# Binder mutations against 3-dehydroquinate dehydratase

The target is 3-dehydroquinate dehydratase from Alphaproteobacteria.

Target sequence: MTDRERRTQPMHLAYVTTTARGATDRLLSEVATRLDAKGVRLAGVVQTNTECADNARCDMDLRVMPGPEVIRISQTLGTGSRGCRLDPGELERAVGLVSAALAEDPELLIVNKFGKHEADGRGFRPLIAEALARDIPVLLGVNGLNEERFLAFTEGAAVKLSPEPDALVDWVEKVRASRIQAA

Starting minibinder sequence: RRDRDGLDPSELPGLDNFPEAFRAEVALSDSVRGRVMATHAEVQREIRAKKRELAASAGASAAEREDIRLDLEALEFERKKLEFVLKMLKPPKQ

All structures and outcomes described here are predicted by a model rather than measured in an experiment.

## Trial 1: Ser29Val

Ser29Val, in the binder's first helix, comes out ahead of the starting design in the prediction. Both serine and valine rest against the target's Pro126, and the binder's Leu28 now reaches that proline too. Valine's nonpolar side chain probably suits the ring better than a hydroxyl does, although the binder's Glu25 ends up near the like-charged target Glu92. This variant becomes the baseline.

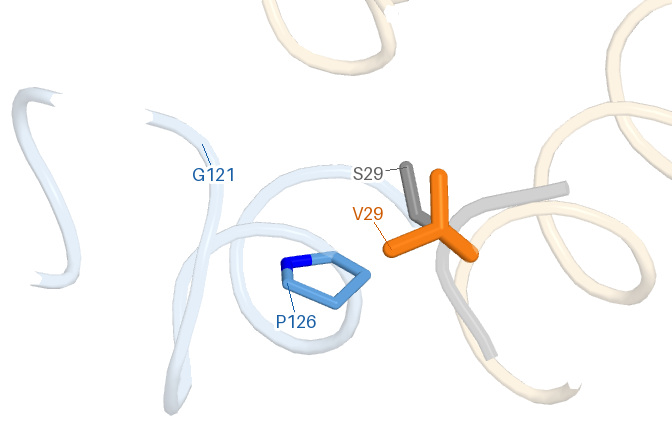
Ser29Val near target Gly121 and Pro126, with the old side chain in gray, the new one in orange and target residues in blue. The close-ups each come from a single predicted structure, whose polar contacts are dashed; the text goes by what most predictions agree on, which may be fewer bonds.

## Trial 2: Val85Ala

In the second helix, Val85Ala is predicted to boost binding. Valine touches the target's Ala129, Leu132 and Ala133, while alanine keeps only Ala133. Elsewhere, the binder's Pro13, Ala21 and Val36 gain contacts, and its Leu7 and Met88 lose some. A smaller side chain may let the binder settle more comfortably against this target helix. Ala85 joins Val29 in the baseline.

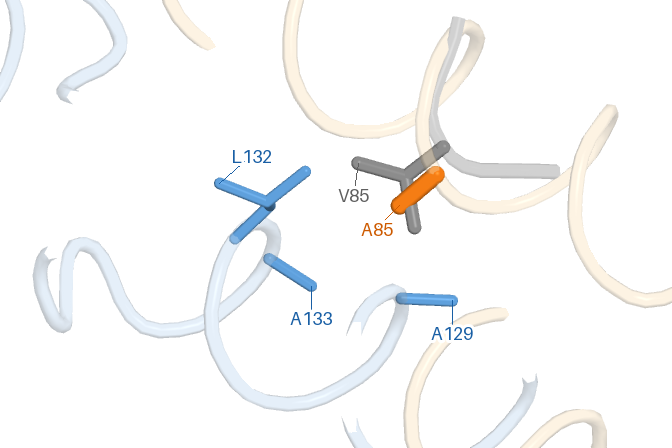
Val85Ala beside target Ala129, Leu132 and Ala133.

## Trial 3: Arg4Met

Arg4Met, in the binder's N-terminal loop, leaves predicted binding about the same. Arginine has no lasting partner, whereas methionine lies against the target's Arg21. Meanwhile, the salt bridge from binder Asp5 to target Lys113 disappears. The changes may cancel, or neither may matter much. The baseline keeps Arg4.

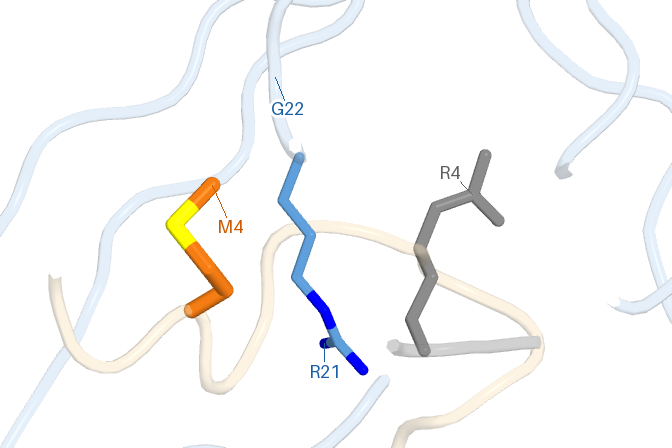
Arg4Met near target Arg21 and Gly22, with the old binder superimposed on the new pose.

## Trial 4: Arg4Leu and Pro92Leu

Arg4Leu and Pro92Leu, in loops at opposite ends of the binder, together come out level with the baseline in the prediction. Leu4 finds the target's Cys58, and Leu92 preserves the proline's contact with target Arg122. The backbone hydrogen bond between binder Lys93 and target Asp120 is lost. The effects of the two mutations cannot be separated, and neither is carried forward.

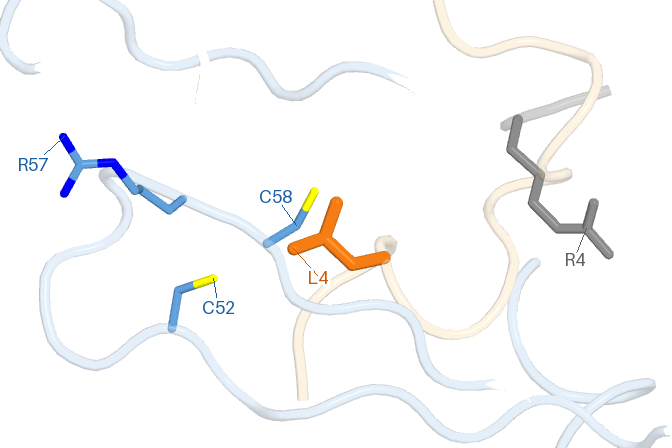
Arg4Leu near target Cys52, Arg57 and Cys58, with the old binder overlaid on the new pose.

## Trial 5: Leu70Lys

Predicted binding hardly changes with Leu70Lys, in the second helix. Both side chains lie along the target's Arg4, so lysine's hydrocarbon stem may stand in for leucine despite the positive charge at its tip. Binder Asp5 again loses its salt bridge to target Lys113, with no evident net cost. Leu70 stays.

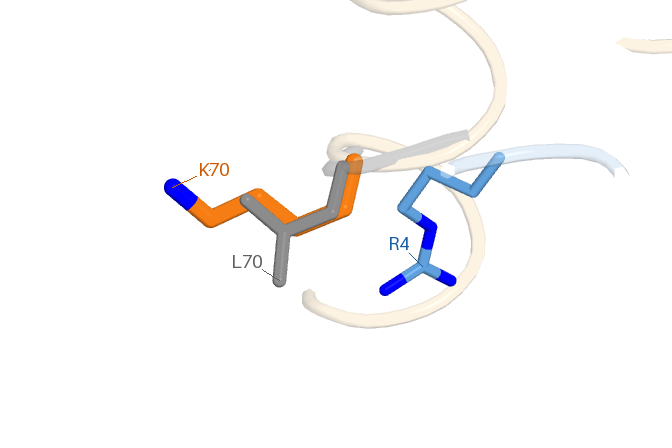
Leu70Lys next to target Arg4.

## Trial 6: Val32Lys

Val32Lys, in the first helix, comes out far behind in the prediction. Valine sits against the target's Glu130. Lysine keeps that contact, adding a salt bridge to Glu130 and a hydrogen bond to target Ser99. However, the binder moves: its Leu28 leaves target Pro126 and Leu127, and its Pro13 leaves target Arg85. The new polar bonds apparently cannot repay the lost packing, and Val32 is retained.

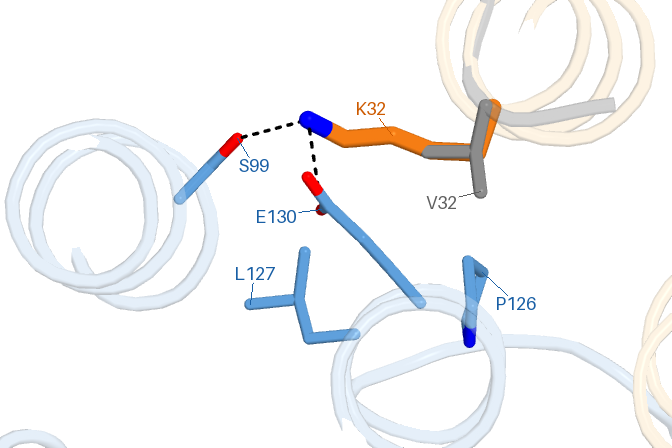
Val32Lys among target Ser99, Pro126, Leu127 and Glu130.

## Trial 7: Asp5Glu

The N-terminal loop mutation Asp5Glu makes little difference to predicted binding. Aspartate forms a salt bridge with the target's Lys113. The longer glutamate instead touches target Thr18 and Thr19 and hydrogen-bonds to the Thr18 backbone, while binder Asp16 gains a salt bridge to target Arg122. The loop seems to have several comparable arrangements. The baseline is unchanged.

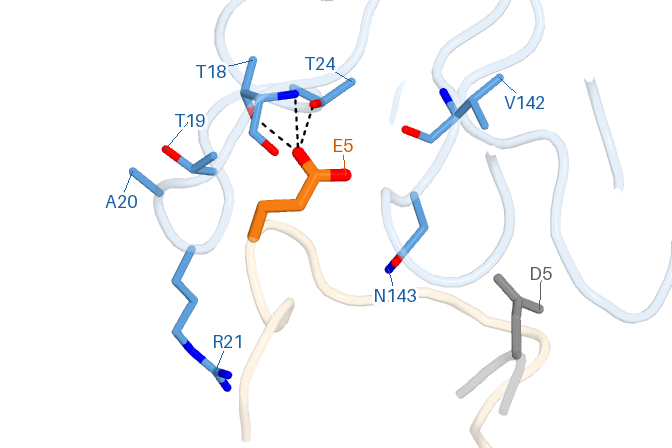
Asp5Glu near target Thr18, Thr19, Arg21 and Asn143, with the old binder superimposed on the new pose.

## Trial 8: Phe77Lys

Phe77Lys, in the second helix, roughly ties with the baseline in the prediction. Phenylalanine spans the target's Thr8 and Pro10, while lysine reaches only Thr8. Elsewhere, binder Arg4 picks up target Leu145. The aromatic ring appears dispensable, but replacing it brings no advantage, so Phe77 remains.

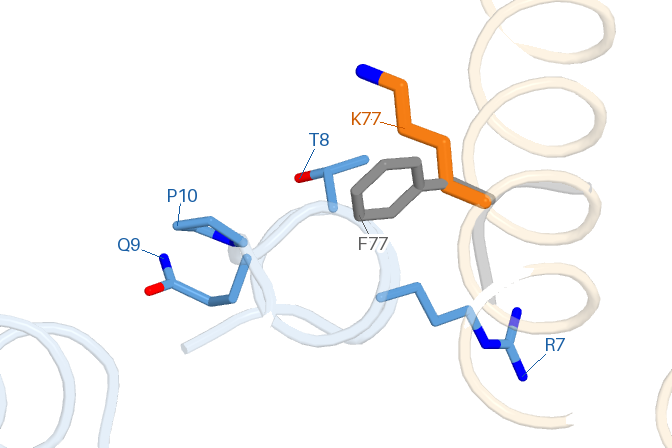
Phe77Lys alongside target Arg7, Thr8, Gln9 and Pro10.

## Trial 9: Leu28Glu

Leu28Glu, in the first helix, is predicted to diminish binding sharply. Leucine nestles against the target's nonpolar Pro126 and Leu127. Glutamate gives these up, hydrogen-bonds to target Ser99 and lands near the negative charge of target Glu130. The binder is displaced, and its Asp5, Pro13 and Ala21 lose contacts. Lost hydrophobic packing and charge repulsion probably both contribute. The baseline keeps Leu28.

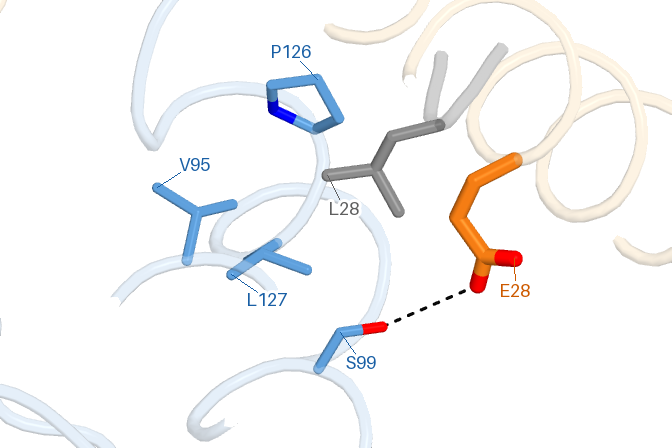
Leu28Glu among target Val95, Ser99, Pro126 and Leu127.

## Trial 10: Glu25Ser and Val29Tyr

Glu25Ser and Val29Tyr, a turn apart on the first helix, together come out ahead in the prediction. Glu25 sits near the like-charged target Glu92, whereas serine hydrogen-bonds to it and still touches target Arg122. Tyr29 only grazes the target's Pro126, which valine contacted more fully, but binder Val32 now meets that proline.

Farther away, binder Met88 trades target Ile128 for Leu132, binder Lys90 gains target Asp120, and the binder's Asp5 and Pro92 lose contacts. Replacing repulsion with a hydrogen bond is a plausible explanation, though neither mutation is tested alone. Both enter the baseline alongside Ala85.

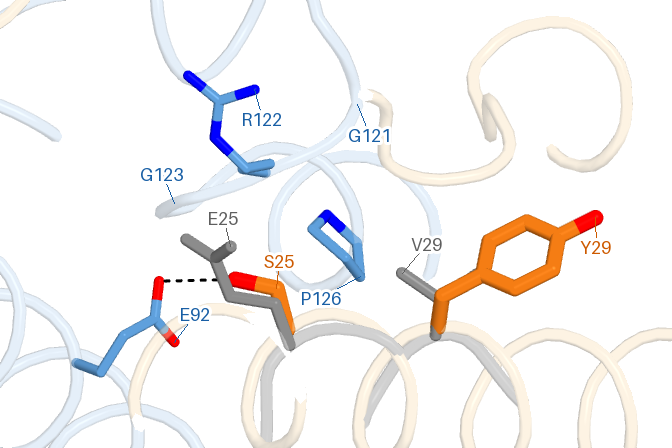
Glu25Ser and Val29Tyr with target Glu92, Gly121, Arg122, Gly123 and Pro126.

## Trial 11: Pro9Met

With Pro9Met, in the N-terminal loop, predicted binding holds about steady. Proline brushes the target's Gln47 and Leu86, and methionine makes similarly faint contact with target His117. Exchanging one marginal interaction for another presumably changes little. The mutation is not kept.

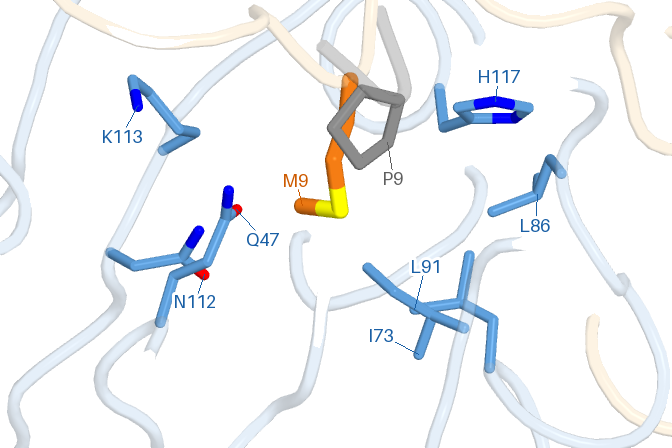
Pro9Met near target Gln47, Leu86, Lys113 and His117.

## Trial 12: Pro92Tyr

Pro92Tyr, in the C-terminal loop, comes out behind in the prediction. Proline rests on the target's Gly121, while tyrosine finds no consistent partner. The binder's Tyr29 and Met88 gain contacts, but its Ala21, Ser25 and Leu28 let go of target Pro88, Arg122 and Pro126, respectively. Leucine at position 92 is tolerated in trial 4, on an earlier baseline, so tyrosine's poor fit may matter more than the loss of proline. Pro92 stays.

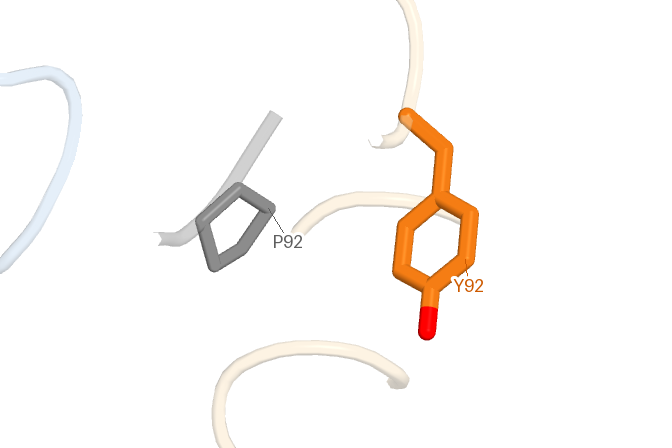
Pro92Tyr, with the old binder overlaid on the new pose and no target residue near enough to show.

## Trial 13: Ser10Gln and Met88Tyr

Combining Ser10Gln in the N-terminal loop with Met88Tyr in the second helix is predicted to diminish binding. Serine skims the target's Gly115, Lys116 and His117, whereas glutamine stays clear of any lasting contact. Tyr88 keeps the backbone hydrogen bond to target Arg125 and the contacts with target Ala129, Phe153 and Thr154. It also leans on target Arg125 and Ile128 but loses Leu132.

A rigid ring may fit this largely nonpolar patch less well than flexible methionine, although Ser10Gln could also be responsible. Neither mutation is adopted.

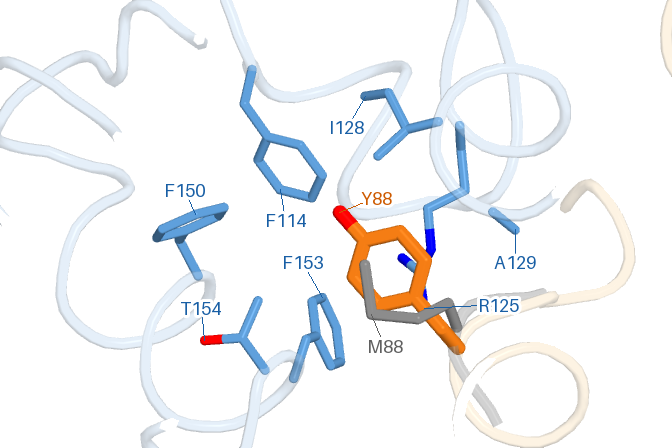
Met88Tyr among target Arg125, Ile128, Ala129, Phe153 and Thr154.

## Trial 14: Ser25Lys and Tyr29Ile

The first-helix pair Ser25Lys and Tyr29Ile falls far behind the baseline in the prediction. Lysine touches the target's Glu92 without serine's hydrogen bond and brings a positive charge close to target Arg122. Isoleucine makes fuller contact with target Pro126 than tyrosine does. The binder repositions, gaining contacts through Met88 and Lys90 while its Phe18 and Ala21 leave target Pro88 and its Ala24 leaves target Glu92.

Since isoleucine resembles the valine favored in trial 1, lysine is the likelier cause, though this trial does not isolate it. Ser25 and Tyr29 remain.

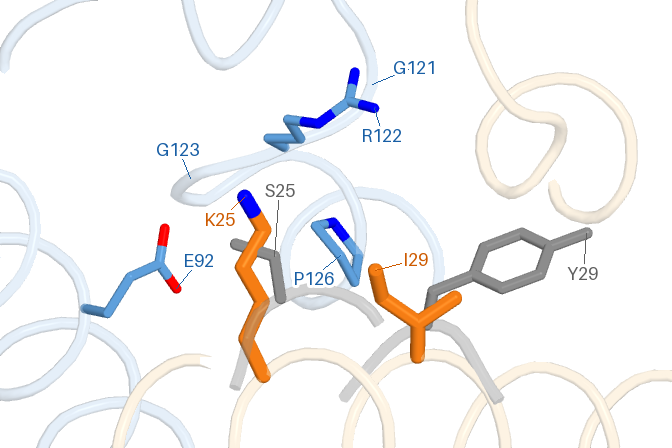
Ser25Lys and Tyr29Ile with target Glu92, Gly121, Arg122, Gly123 and Pro126.

## Trial 15: Pro13Gln

Pro13Gln, in the N-terminal loop, is essentially neutral in the prediction. Proline makes only glancing contact with the target's Arg85, whereas glutamine hydrogen-bonds to it through the binder's backbone. Binder Pro92 also regains target Arg122. The contacts do not explain why these additions bring no benefit. The baseline keeps Pro13.

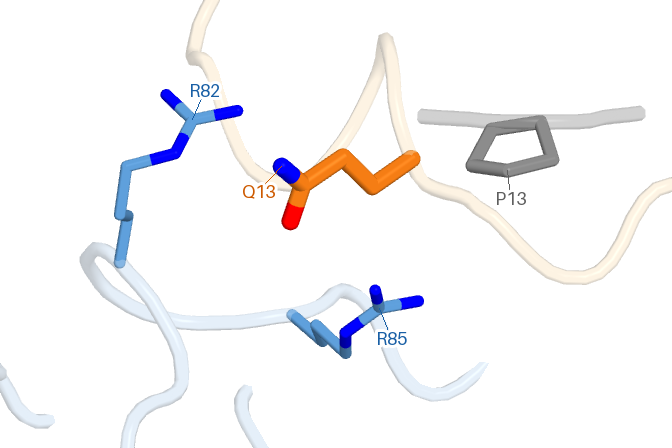
Pro13Gln near target Arg82 and Arg85, with the old binder superimposed on the new pose.

## Trial 16: Asp5Leu

Asp5Leu, in the same loop, leaves predicted binding much as it is. Aspartate in this baseline touches the target's Arg21, and leucine has no persistent partner. Together with Asp5Glu, this suggests that position 5 contributes little, whether charged or nonpolar. Asp5 is retained.

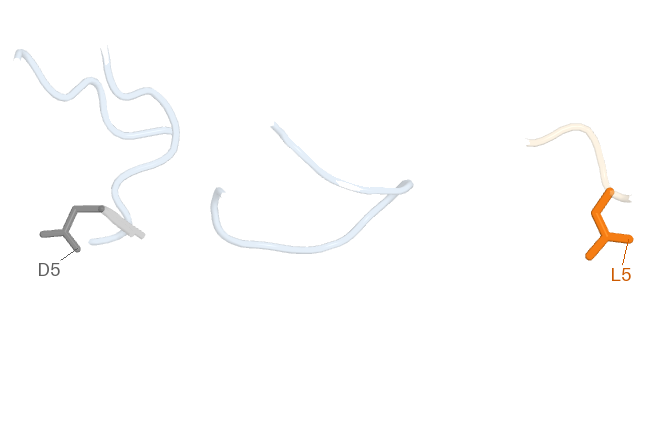
Asp5Leu, with the old binder overlaid on the new pose and no target residue within drawing range.

## The final design: Glu25Ser, Ser29Tyr and Val85Ala

The best design of the series is the baseline set in trial 10. It comes out far ahead of the start in the prediction, and its interface is modelled with confidence.

Final sequence: RRDRDGLDPSELPGLDNFPEAFRASVALYDSVRGRVMATHAEVQREIRAKKRELAASAGASAAEREDIRLDLEALEFERKKLEFALKMLKPPKQ

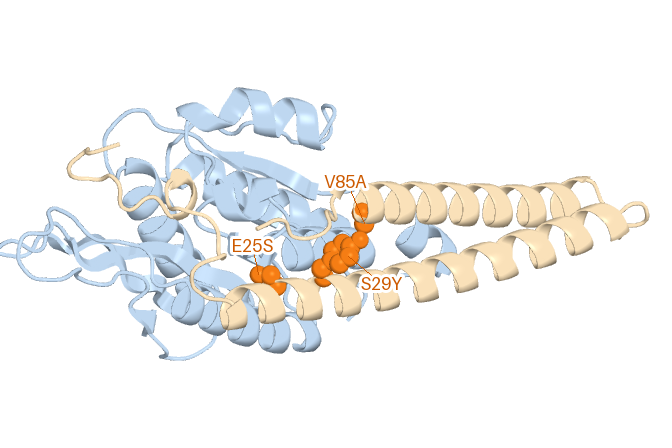
The whole final complex, with the target in pale blue, the binder in pale orange and the side chains that differ from the start as orange spheres.

## What this target wants from a binder

On the binder's first helix, the predictions favor nonpolar Leu28 and Val32 against the target surface formed by Pro126, Leu127 and Glu130. Position 25 lies between the oppositely charged target Glu92 and Arg122, where small, neutral serine appears to fit, though it is tested only together with Tyr29. At position 29, beside target Pro126, valine is preferred to serine, and tyrosine is accommodated in the best design.

On the second helix, the predictions favor small Ala85 against target Ala133, and probably flexible Met88 against target Leu132 and Phe153. The modelled interface also includes binder residues that no trial varies. Asp67 and Asp71 pair with target Arg4, Glu46 and Glu78 with target Arg7, Lys81 with target Asp135, and Lys87 with target Glu155. The binder's Phe84 and Leu89 add nonpolar contacts.

The predictions argue most strongly against the charged Glu28 and Lys32 and the Lys25–Ile29 pair, each of which displaces the binder and costs existing packing. They also disfavor Tyr92, and Tyr88 combined with Gln10. The mutations tried at binder positions 4, 5, 9, 13, 70 and 77 change little. Overall, the predictions favor preserving the close nonpolar fit along the target helix from Pro126 to Ala133 and keeping like charges apart, over adding polar bonds that disturb that fit.